# Minibinder edits against a Bacteroidota phosphopantetheine adenylyltransferase

The target is phosphopantetheine adenylyltransferase from Bacteroidota.

Target sequence: MKIAVFPGSFDPITKGHEDIVRRALPLFDKIIVALGTNSTKSYYFSEEERLSFLKASFADDPKVEIDRFPQLTVDYCKEKGADFILRGLRNSNDFNYEVSIAMLNRDLGDGLETIFLLTAPEYSYYSSTVVREILKGNGDGALFVPDNCQQLLRDAQAKR

Starting binder sequence: HKKKVRRALLRAKDDPSLFIIVEVDEKLDPEDEEDREIFRQAGKDMMMKNFGLDVDFEIELPVN

Computed backbone of the complex, before any changes:
Amino acid sequence: MKIAVFPGSFDPITKGHEDIVRRALPLFDKIIVALGTNSTKSYYFSEEERLSFLKASFADDPKVEIDRFPQLTVDYCKEKGADFILRGLRNSNDFNYEVSIAMLNRDLGDGLETIFLLTAPEYSYYSSTVVREILKGNGDGALFVPDNCQQLLRDAQAKR
Amino acid sequence: HKKKVRRALLRAKDDPSLFIIVEVDEKLDPEDEEDREIFRQAGKDMMMKNFGLDVDFEIELPVN
Repeated sequence: MKIAVFPGSFDPITKGHEDIVRRALPLFDKIIVALGTNSTKSYYFSEEERLSFLKASFADDPKVEIDRFPQLTVDYCKEKGADFILRGLRNSNDFNYEVSIAMLNRDLGDGLETIFLLTAPEYSYYSSTVVREILKGNGDGALFVPDNCQQLLRDAQAKR
Repeated sequence: HKKKVRRALLRAKDDPSLFIIVEVDEKLDPEDEEDREIFRQAGKDMMMKNFGLDVDFEIELPVN
């Protein structure tokens, strides 16, 4: 059984993340989109809000599981029986950082492999940081997240 | 003892959005043409073993 973990903070998920997951589905039997919860970072959306966006975004994808994890990614992968980490790259400038993390994970996870997919050009600027900047400026940041979670995101933003 | 390895980032020729990392013997030189074929074959072997896919790779950059 080929299981991949796609880890992130997803604050929020974007159409770029959605694209990466859907293009990877043919390679795997299951993809776990996994929300990392062990961080000192201040998040724009709550953990529950971010989880709800993920669940809505992939509600129609039976091979996609949504989860959260507090441990190191390699330990989570071992617990779930996942031999692969899925990562998206927006451009070649991300390679050095992501390759370094993948090498660390391979060493710590006893052969845990990373599969990289380059973001489609039309989504190369769709980052959680950009979406958050648009939201802080009272723009419609929901345009850049998966269609199925757009209204959830607008509702969450309105409650701020 | 952990074996010392040389690493490379490979890009699939038929899907230029797909990248993987391979590890080979540290003595191999990614700038030597015969050794480069060993890097490419390692990528092909990884995709065949794990996914049953016959994928040709180019070396995108050596990684150390």

All structures and binding effects described here are inferred by computation rather than observed.

Round 1. Given p.Arg7Leu + p.Ile20Tyr, the model would expect weaker binding than for the starting design. The edits remove a charge from the binder's first strand and add an aromatic ring to its second. Neither design is placed reliably on the target, so contacts cannot explain the decline. The starting design stays.

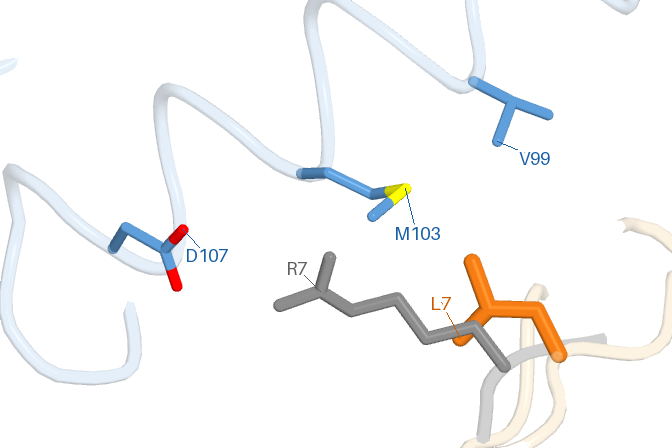
Binder edit p.Arg7Leu with target Val99, Met103 and Asp107, showing the old side chain in gray, the new one in orange and target residues in blue. In every panel, a dashed line is a polar contact in that particular model; the description keeps to bonds found in a majority of the models.

Round 2. For the p.Leu9Phe + p.Glu31Asp + p.Leu61Met variant, predicted binding persists about unchanged. Two strand positions remain hydrophobic and a loop position remains acidic. The binding arrangement is still uncertain, and the edits are not kept.

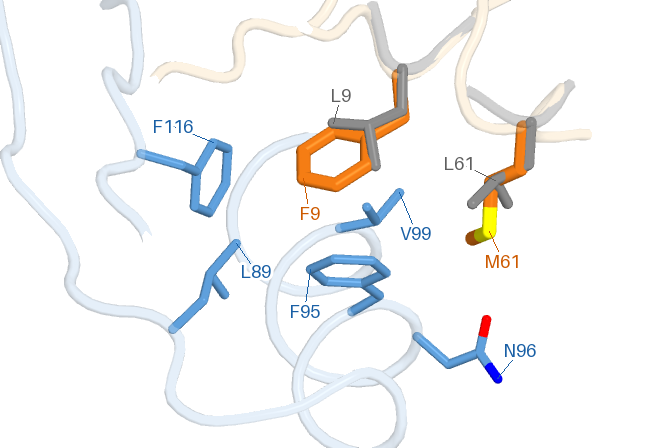
Binder edits p.Leu9Phe and p.Leu61Met with target Leu89, Phe95, Asn96, Val99 and Phe116.

Round 3. Compared with the best design so far, p.Phe19Met + p.Phe51Leu produces looser predicted binding. The binder gives up aromatic rings in its second strand and its helix, but there are no dependable contacts to interpret. Both phenylalanines stay.

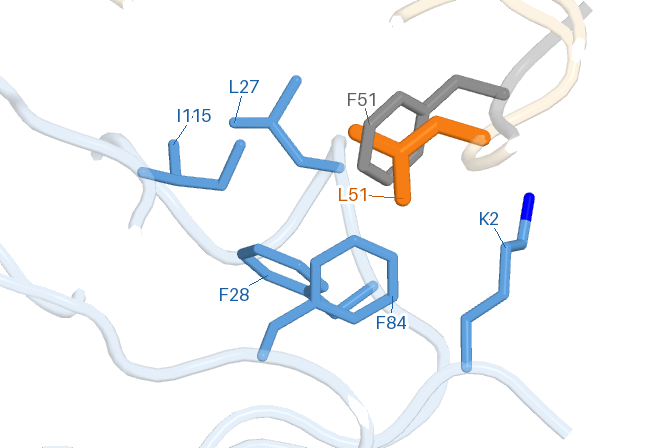
Binder edit p.Phe51Leu with target Lys2, Leu27, Phe28, Phe84 and Ile115.

Round 4. The p.Met46Phe + p.Asn50His + p.Leu61Gln variant is expected to bind the target better. A well-defined complex now emerges. From the binder's helix, Phe46 lies against target Glu113 and Ile115, and His50 against target Phe84. In the third strand, Gln61 hydrogen-bonds to target Asn96. The new rings may help seat the helix on the target's sheet, though no edit is tested alone. All three are carried forward.

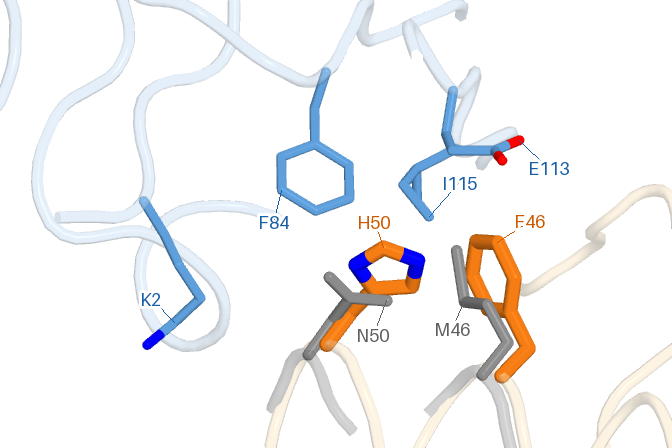
Binder edits p.Met46Phe and p.Asn50His with target Lys2, Phe84, Glu113 and Ile115.

Round 5. The combination p.Leu9Phe + p.Ile21Leu + p.Gln61Met is predicted to strengthen the interaction. Binder Phe9 keeps the leucine's contacts with target Phe95, Val99 and Phe116 and adds Leu89, which binder Phe19 now reaches too. Binder Leu21 loses target Phe116 but retains Val99, Met103 and Arg106, including a backbone hydrogen bond to the last. Binder Met61 trades the hydrogen bond for packing against target Phe95, Asn96 and Val99.

Fuller hydrophobic coverage plausibly outweighs that bond and a lost salt bridge between binder Arg7 and target Asp107. Phe9 and Met61 brought no apparent gain in round 2, so any benefit may depend on the surrounding sequence. All three edits are kept.

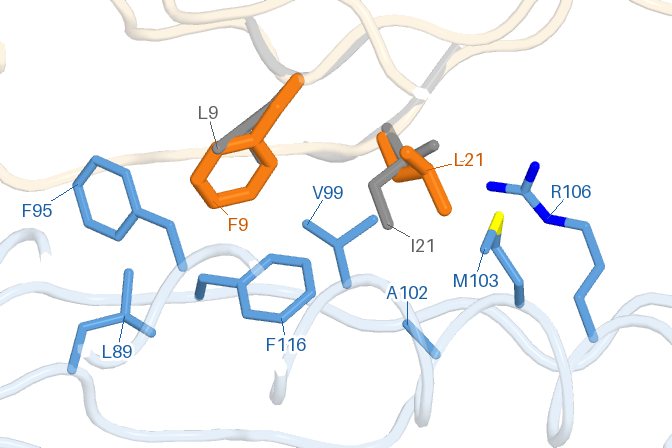
Binder edits p.Ile21Leu and p.Leu9Phe with target Leu89, Phe95, Val99, Met103, Arg106 and Phe116.

Round 6. Given p.Phe19His + p.Phe46Leu, the model would expect greatly diminished binding. Binder Phe19 had rested against target Leu89, Phe95 and Phe116, pairing backbones with Phe116, while binder Phe46 covered target Glu113 and Ile115. The variant has no reliable placement. A polar ring may suit the first patch poorly, and leucine may cover too little of the second. Both edits are dropped.

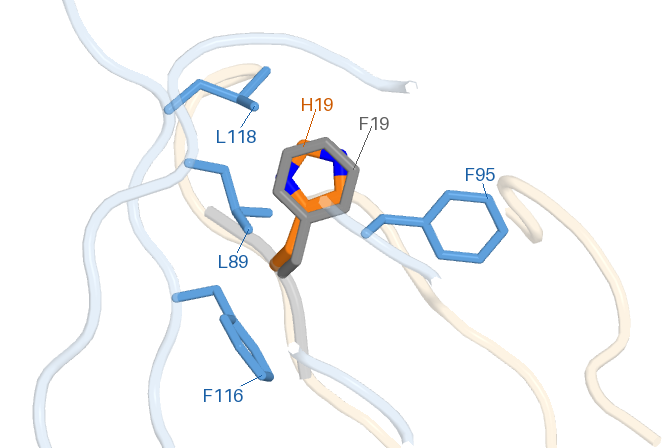
Binder edit p.Phe19His with target Leu89, Phe95, Phe116 and Leu118.

Round 7. For the p.Phe19Thr + p.Glu23Gln + p.Phe51Tyr variant, modelled binding deteriorates sharply. The complex becomes uncertain. Threonine offers less nonpolar surface at binder position 19, and glutamine cannot reproduce binder Glu23's salt bridge to target Arg106. Tyrosine adds a hydroxyl where binder Phe51 sat among target Lys2, Leu27, Phe28, Phe84 and Ile115. Any of these could contribute, and none is kept.

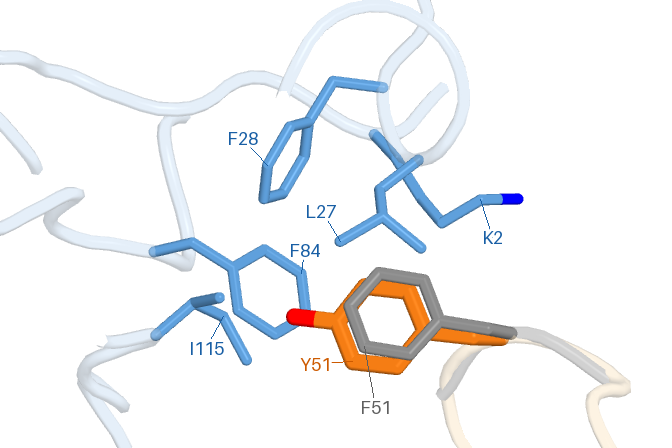
Binder edit p.Phe51Tyr, overlaid on the earlier design's pose, with target Lys2, Leu27, Phe28, Phe84 and Ile115.

Round 8. Against the best design so far, p.Ile20Arg + p.Phe51Lys produces much looser predicted binding. Binder Ile20 only grazed target Ile115 and Phe116, whereas binder Phe51 occupied a largely hydrophobic site. No dependable complex remains. Burying a positive charge there, near target Lys2, is a plausible cost, although the arginine may also matter. The pair is discarded.

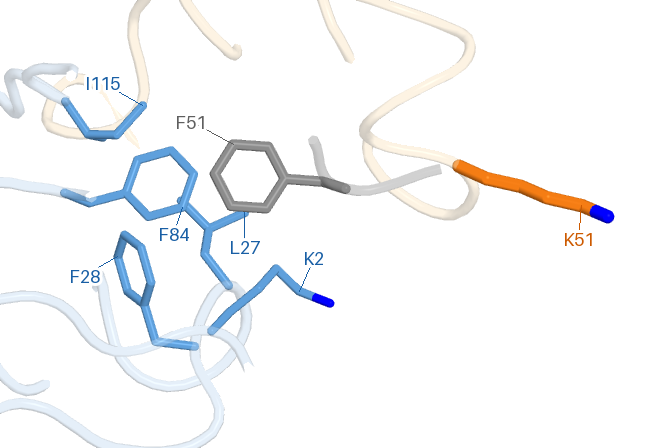
Binder edit p.Phe51Lys, overlaid on the earlier design's pose, with target Lys2, Leu27, Phe28, Phe84 and Ile115.

Round 9. The p.Ala8Gly + p.Arg36Lys variant is predicted to bind the target better. Neither binder position, in the first strand and the helix respectively, touches the target consistently before or after, and binder Phe9 loses its contact with target Leu89. The contacts do not explain the gain. Both edits are carried forward.

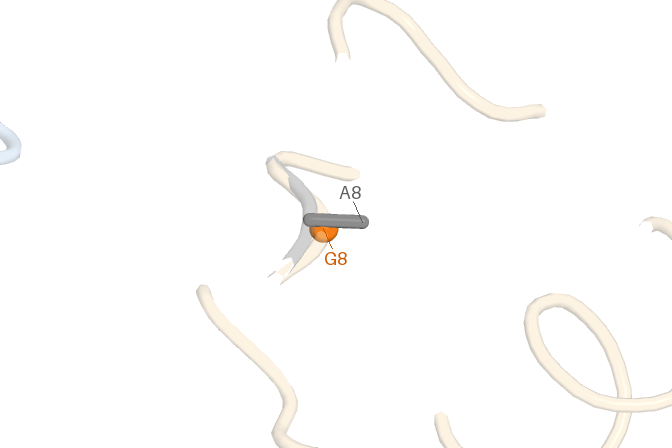
Binder edit p.Ala8Gly, with no target residue near enough to draw.

Round 10. The pair p.Leu18Tyr + p.Phe46His is predicted to weaken the interaction severely. Binder Leu18, in the second strand, had touched target Leu117, and binder Phe46 target Glu113 and Ile115. The variant cannot be positioned with confidence. Tyrosine may crowd its site, and histidine is smaller and more polar than the ring it replaces. Neither is retained.

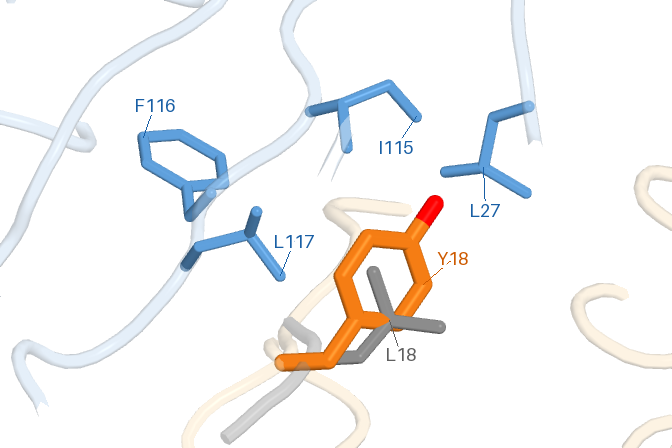
Binder edit p.Leu18Tyr, overlaid on the earlier design's pose, with target Leu27, Ile115, Phe116 and Leu117.

Round 11. Given p.Phe9His + p.Glu23Tyr + p.His50Tyr, the model would expect much poorer binding. Histidine brings polarity to binder Phe9's site on target Phe95, Val99 and Phe116. The tyrosines remove the charge paired with target Arg106 and enlarge the ring beside target Phe84. With no settled complex, these possible costs cannot be separated, and the edits are dropped.

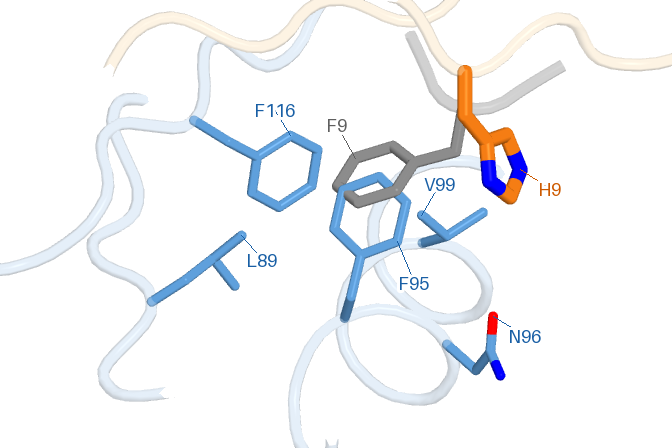
Binder edit p.Phe9His with target Leu89, Phe95, Asn96, Val99 and Phe116.

Round 12. For the p.Arg7Ile + p.Phe9His + p.Ser17Ala variant, computed binding declines steeply. Binder Arg7 had leaned on target Met103, close to the like charge of Arg106. Binder Ser17, in a loop, had hydrogen-bonded to target Arg23 and paired backbones with Leu118. The placement is now unreliable. Relieving charge repulsion apparently cannot offset losing the serine hydroxyl and the nonpolar ring at position 9. Nothing is kept.

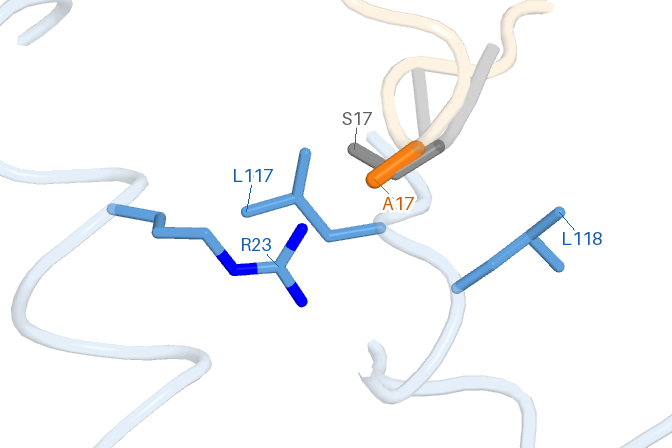
Binder edit p.Ser17Ala with target Arg23, Leu117 and Leu118.

Round 13. Relative to the best design so far, p.Glu23Pro + p.His50Gln produces far looser predicted binding. Binder Gln50 still touches target Phe84 and adds hydrogen bonds to target Lys2. However, binder Pro23 loses the glutamate's packing and salt bridge with target Arg106, and binder Leu21 loses its backbone hydrogen bond to that arginine. Proline lacks a backbone amide hydrogen and may distort the second strand. The pair is set aside.

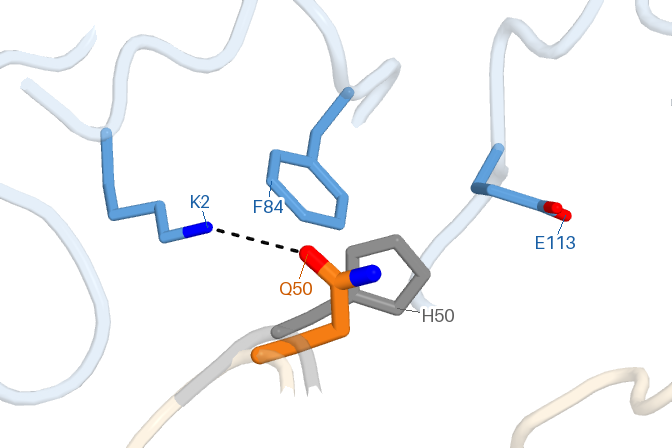
Binder edit p.His50Gln with target Lys2, Phe84 and Glu113.

Round 14. The p.Arg7Asp + p.Leu21Phe + p.Glu23Gln variant is expected to bind much worse. No trustworthy arrangement is found. Aspartate could in principle attract target Arg106, but glutamine removes the existing salt bridge to it. Phenylalanine may also be too bulky where binder Leu21 met target Val99. The edits are not adopted.

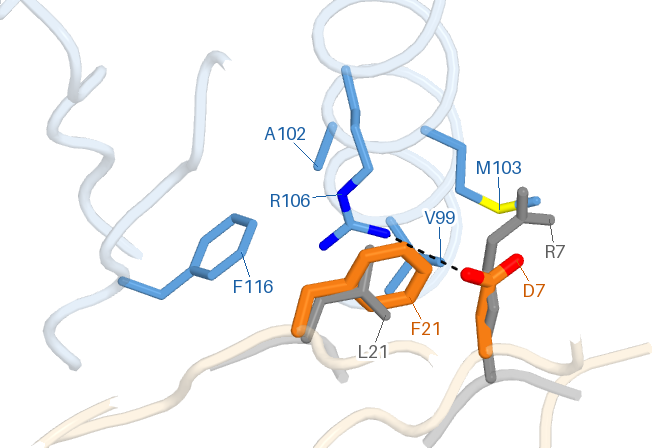
Binder edits p.Leu21Phe and p.Arg7Asp with target Val99, Ala102, Met103, Arg106 and Phe116.

Round 15. The pair p.His50Tyr + p.Glu60Asp is predicted to weaken the interaction greatly. Binder Tyr50 keeps target Phe84 and additionally reaches Glu113. In the third strand, the shorter Asp60 loses the glutamate's contact with target Phe95, and neighboring binder Met61 loses target Asn96 and Val99. Loosening of this strand may outweigh the added contact, though either edit could cause it. Both are dropped.

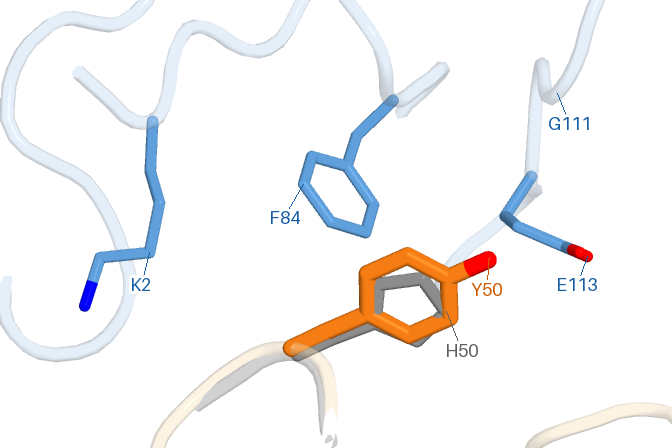
Binder edit p.His50Tyr with target Lys2, Phe84, Gly111 and Glu113.

Round 16. Given p.Met48Lys + p.Pro62Phe, the model would expect improved binding. Neither binder position holds a lasting target contact in either design, and binder Glu23 stops packing against target Arg106 while keeping the salt bridge. Contacts therefore offer no explanation. Lysine may suit the helix surface, or removing proline may regularize the third strand, but both ideas are conjecture. The edits are carried forward.

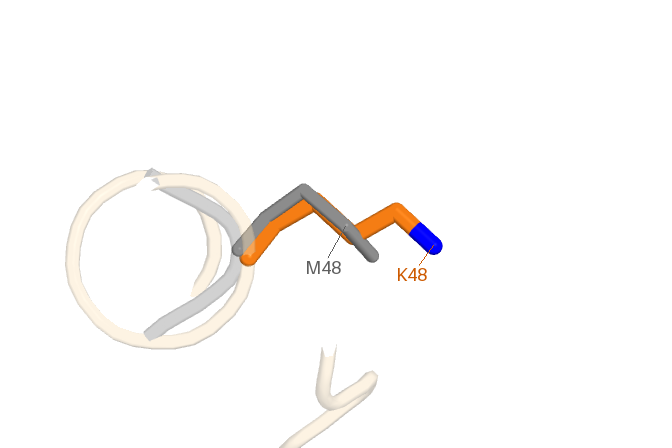
Binder edit p.Met48Lys, with no target residue close enough to show.

Round 17. For the p.Ser17Asp + p.Leu21Asn + p.Phe51Asn variant, predicted binding deteriorates markedly. The complex is no longer well defined. Aspartate might pair with target Arg23, as the serine did, but the asparagines put polar groups where binder Leu21 met target Val99 and Met103 and where binder Phe51 filled its hydrophobic site. Lost nonpolar packing is a likely cost. None is kept.

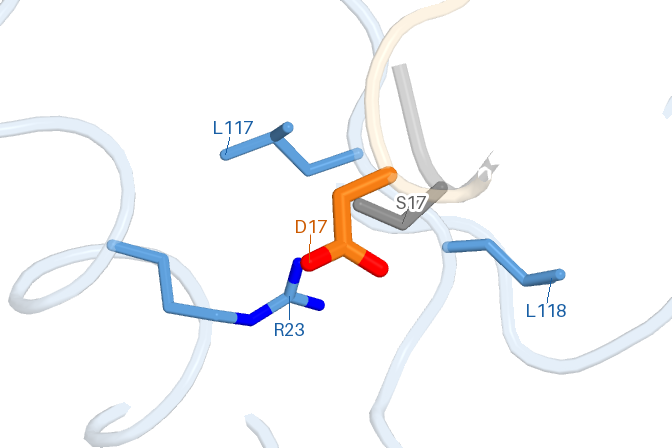
Binder edit p.Ser17Asp, overlaid on the earlier design's pose, with target Arg23, Leu117 and Leu118.

Round 18. Compared with the best design so far, p.Phe19Leu + p.Leu21Ile produces looser predicted binding. Binder Leu19 keeps target Phe95, Leu118 and the backbone pairing, but no longer packs against Leu89 or Phe116. Binder Ile21 shifts its packing from target Arg106 to Phe116, retaining Val99, Met103 and the backbone hydrogen bond. Binder Glu23 loses its salt bridge, binder Met61 loses target Val99, and binder Arg7 no longer sits near target Arg106. Even hydrophobic replacements thus seem to need the matching shape. Both are dropped.

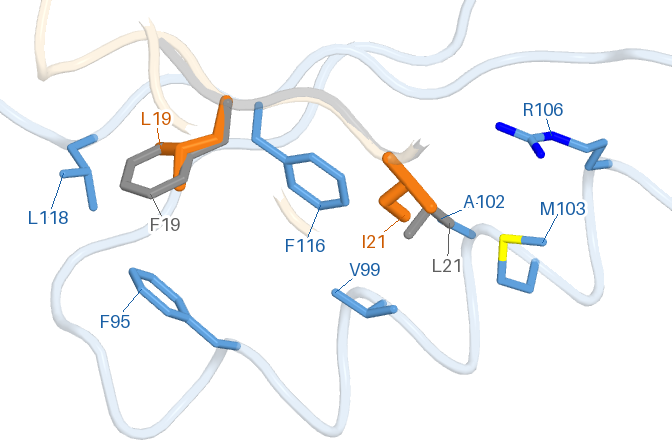
Binder edits p.Leu21Ile and p.Phe19Leu with target Phe95, Val99, Met103, Arg106, Phe116 and Leu118.

The best design overall comes from round 16 and accumulates the edits of rounds 4, 5, 9 and 16. It has a confidently modelled interface and is predicted to bind far better than the starting design.

Final binder sequence: HKKKVRRGFLRAKDDPSLFILVEVDEKLDPEDEEDKEIFRQAGKDFMKKHFGLDVDFEIEMFVN

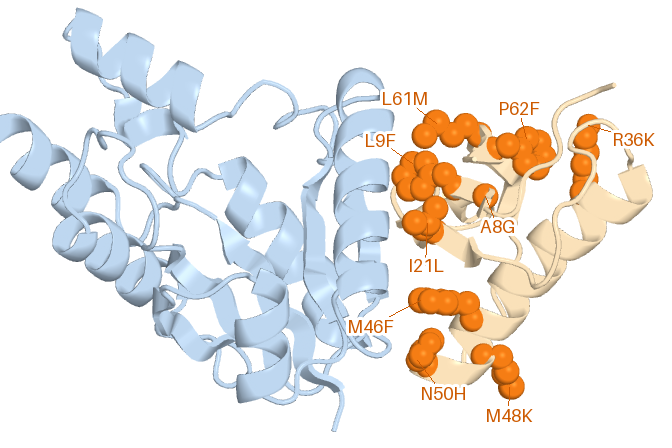
The final complex, with the target in pale blue, the binder in pale orange and side chains that differ from the start as orange spheres.

The predictions favor a binder that covers two hydrophobic patches, although the grouped edits leave each position's preference an inference. On the patch formed by target Leu89, Phe95, Val99, Met103 and Phe116, they favor nonpolar strand residues: Phe9, Phe19, Leu21 and Met61, supported by Val63 and the long side chain of Glu60. On the patch formed by target Leu27, Phe28, Phe84 and Ile115, they favor rings from the binder's helix: Phe46, His50 and Phe51.

Between the patches, binder Ser17 and Phe19 pair backbones with target Leu118 and Phe116, and binder Leu18 rests on target Leu117. At the edges, the predictions favor a serine hydroxyl at binder position 17 for target Arg23 and an acidic Glu23 for target Arg106. They disfavor polar or charged replacements at binder positions 9, 19, 21, 46 and 51, smaller nonpolar ones at 19, 46 and 51, and loss of the charge at 23, whether to proline or another neutral residue.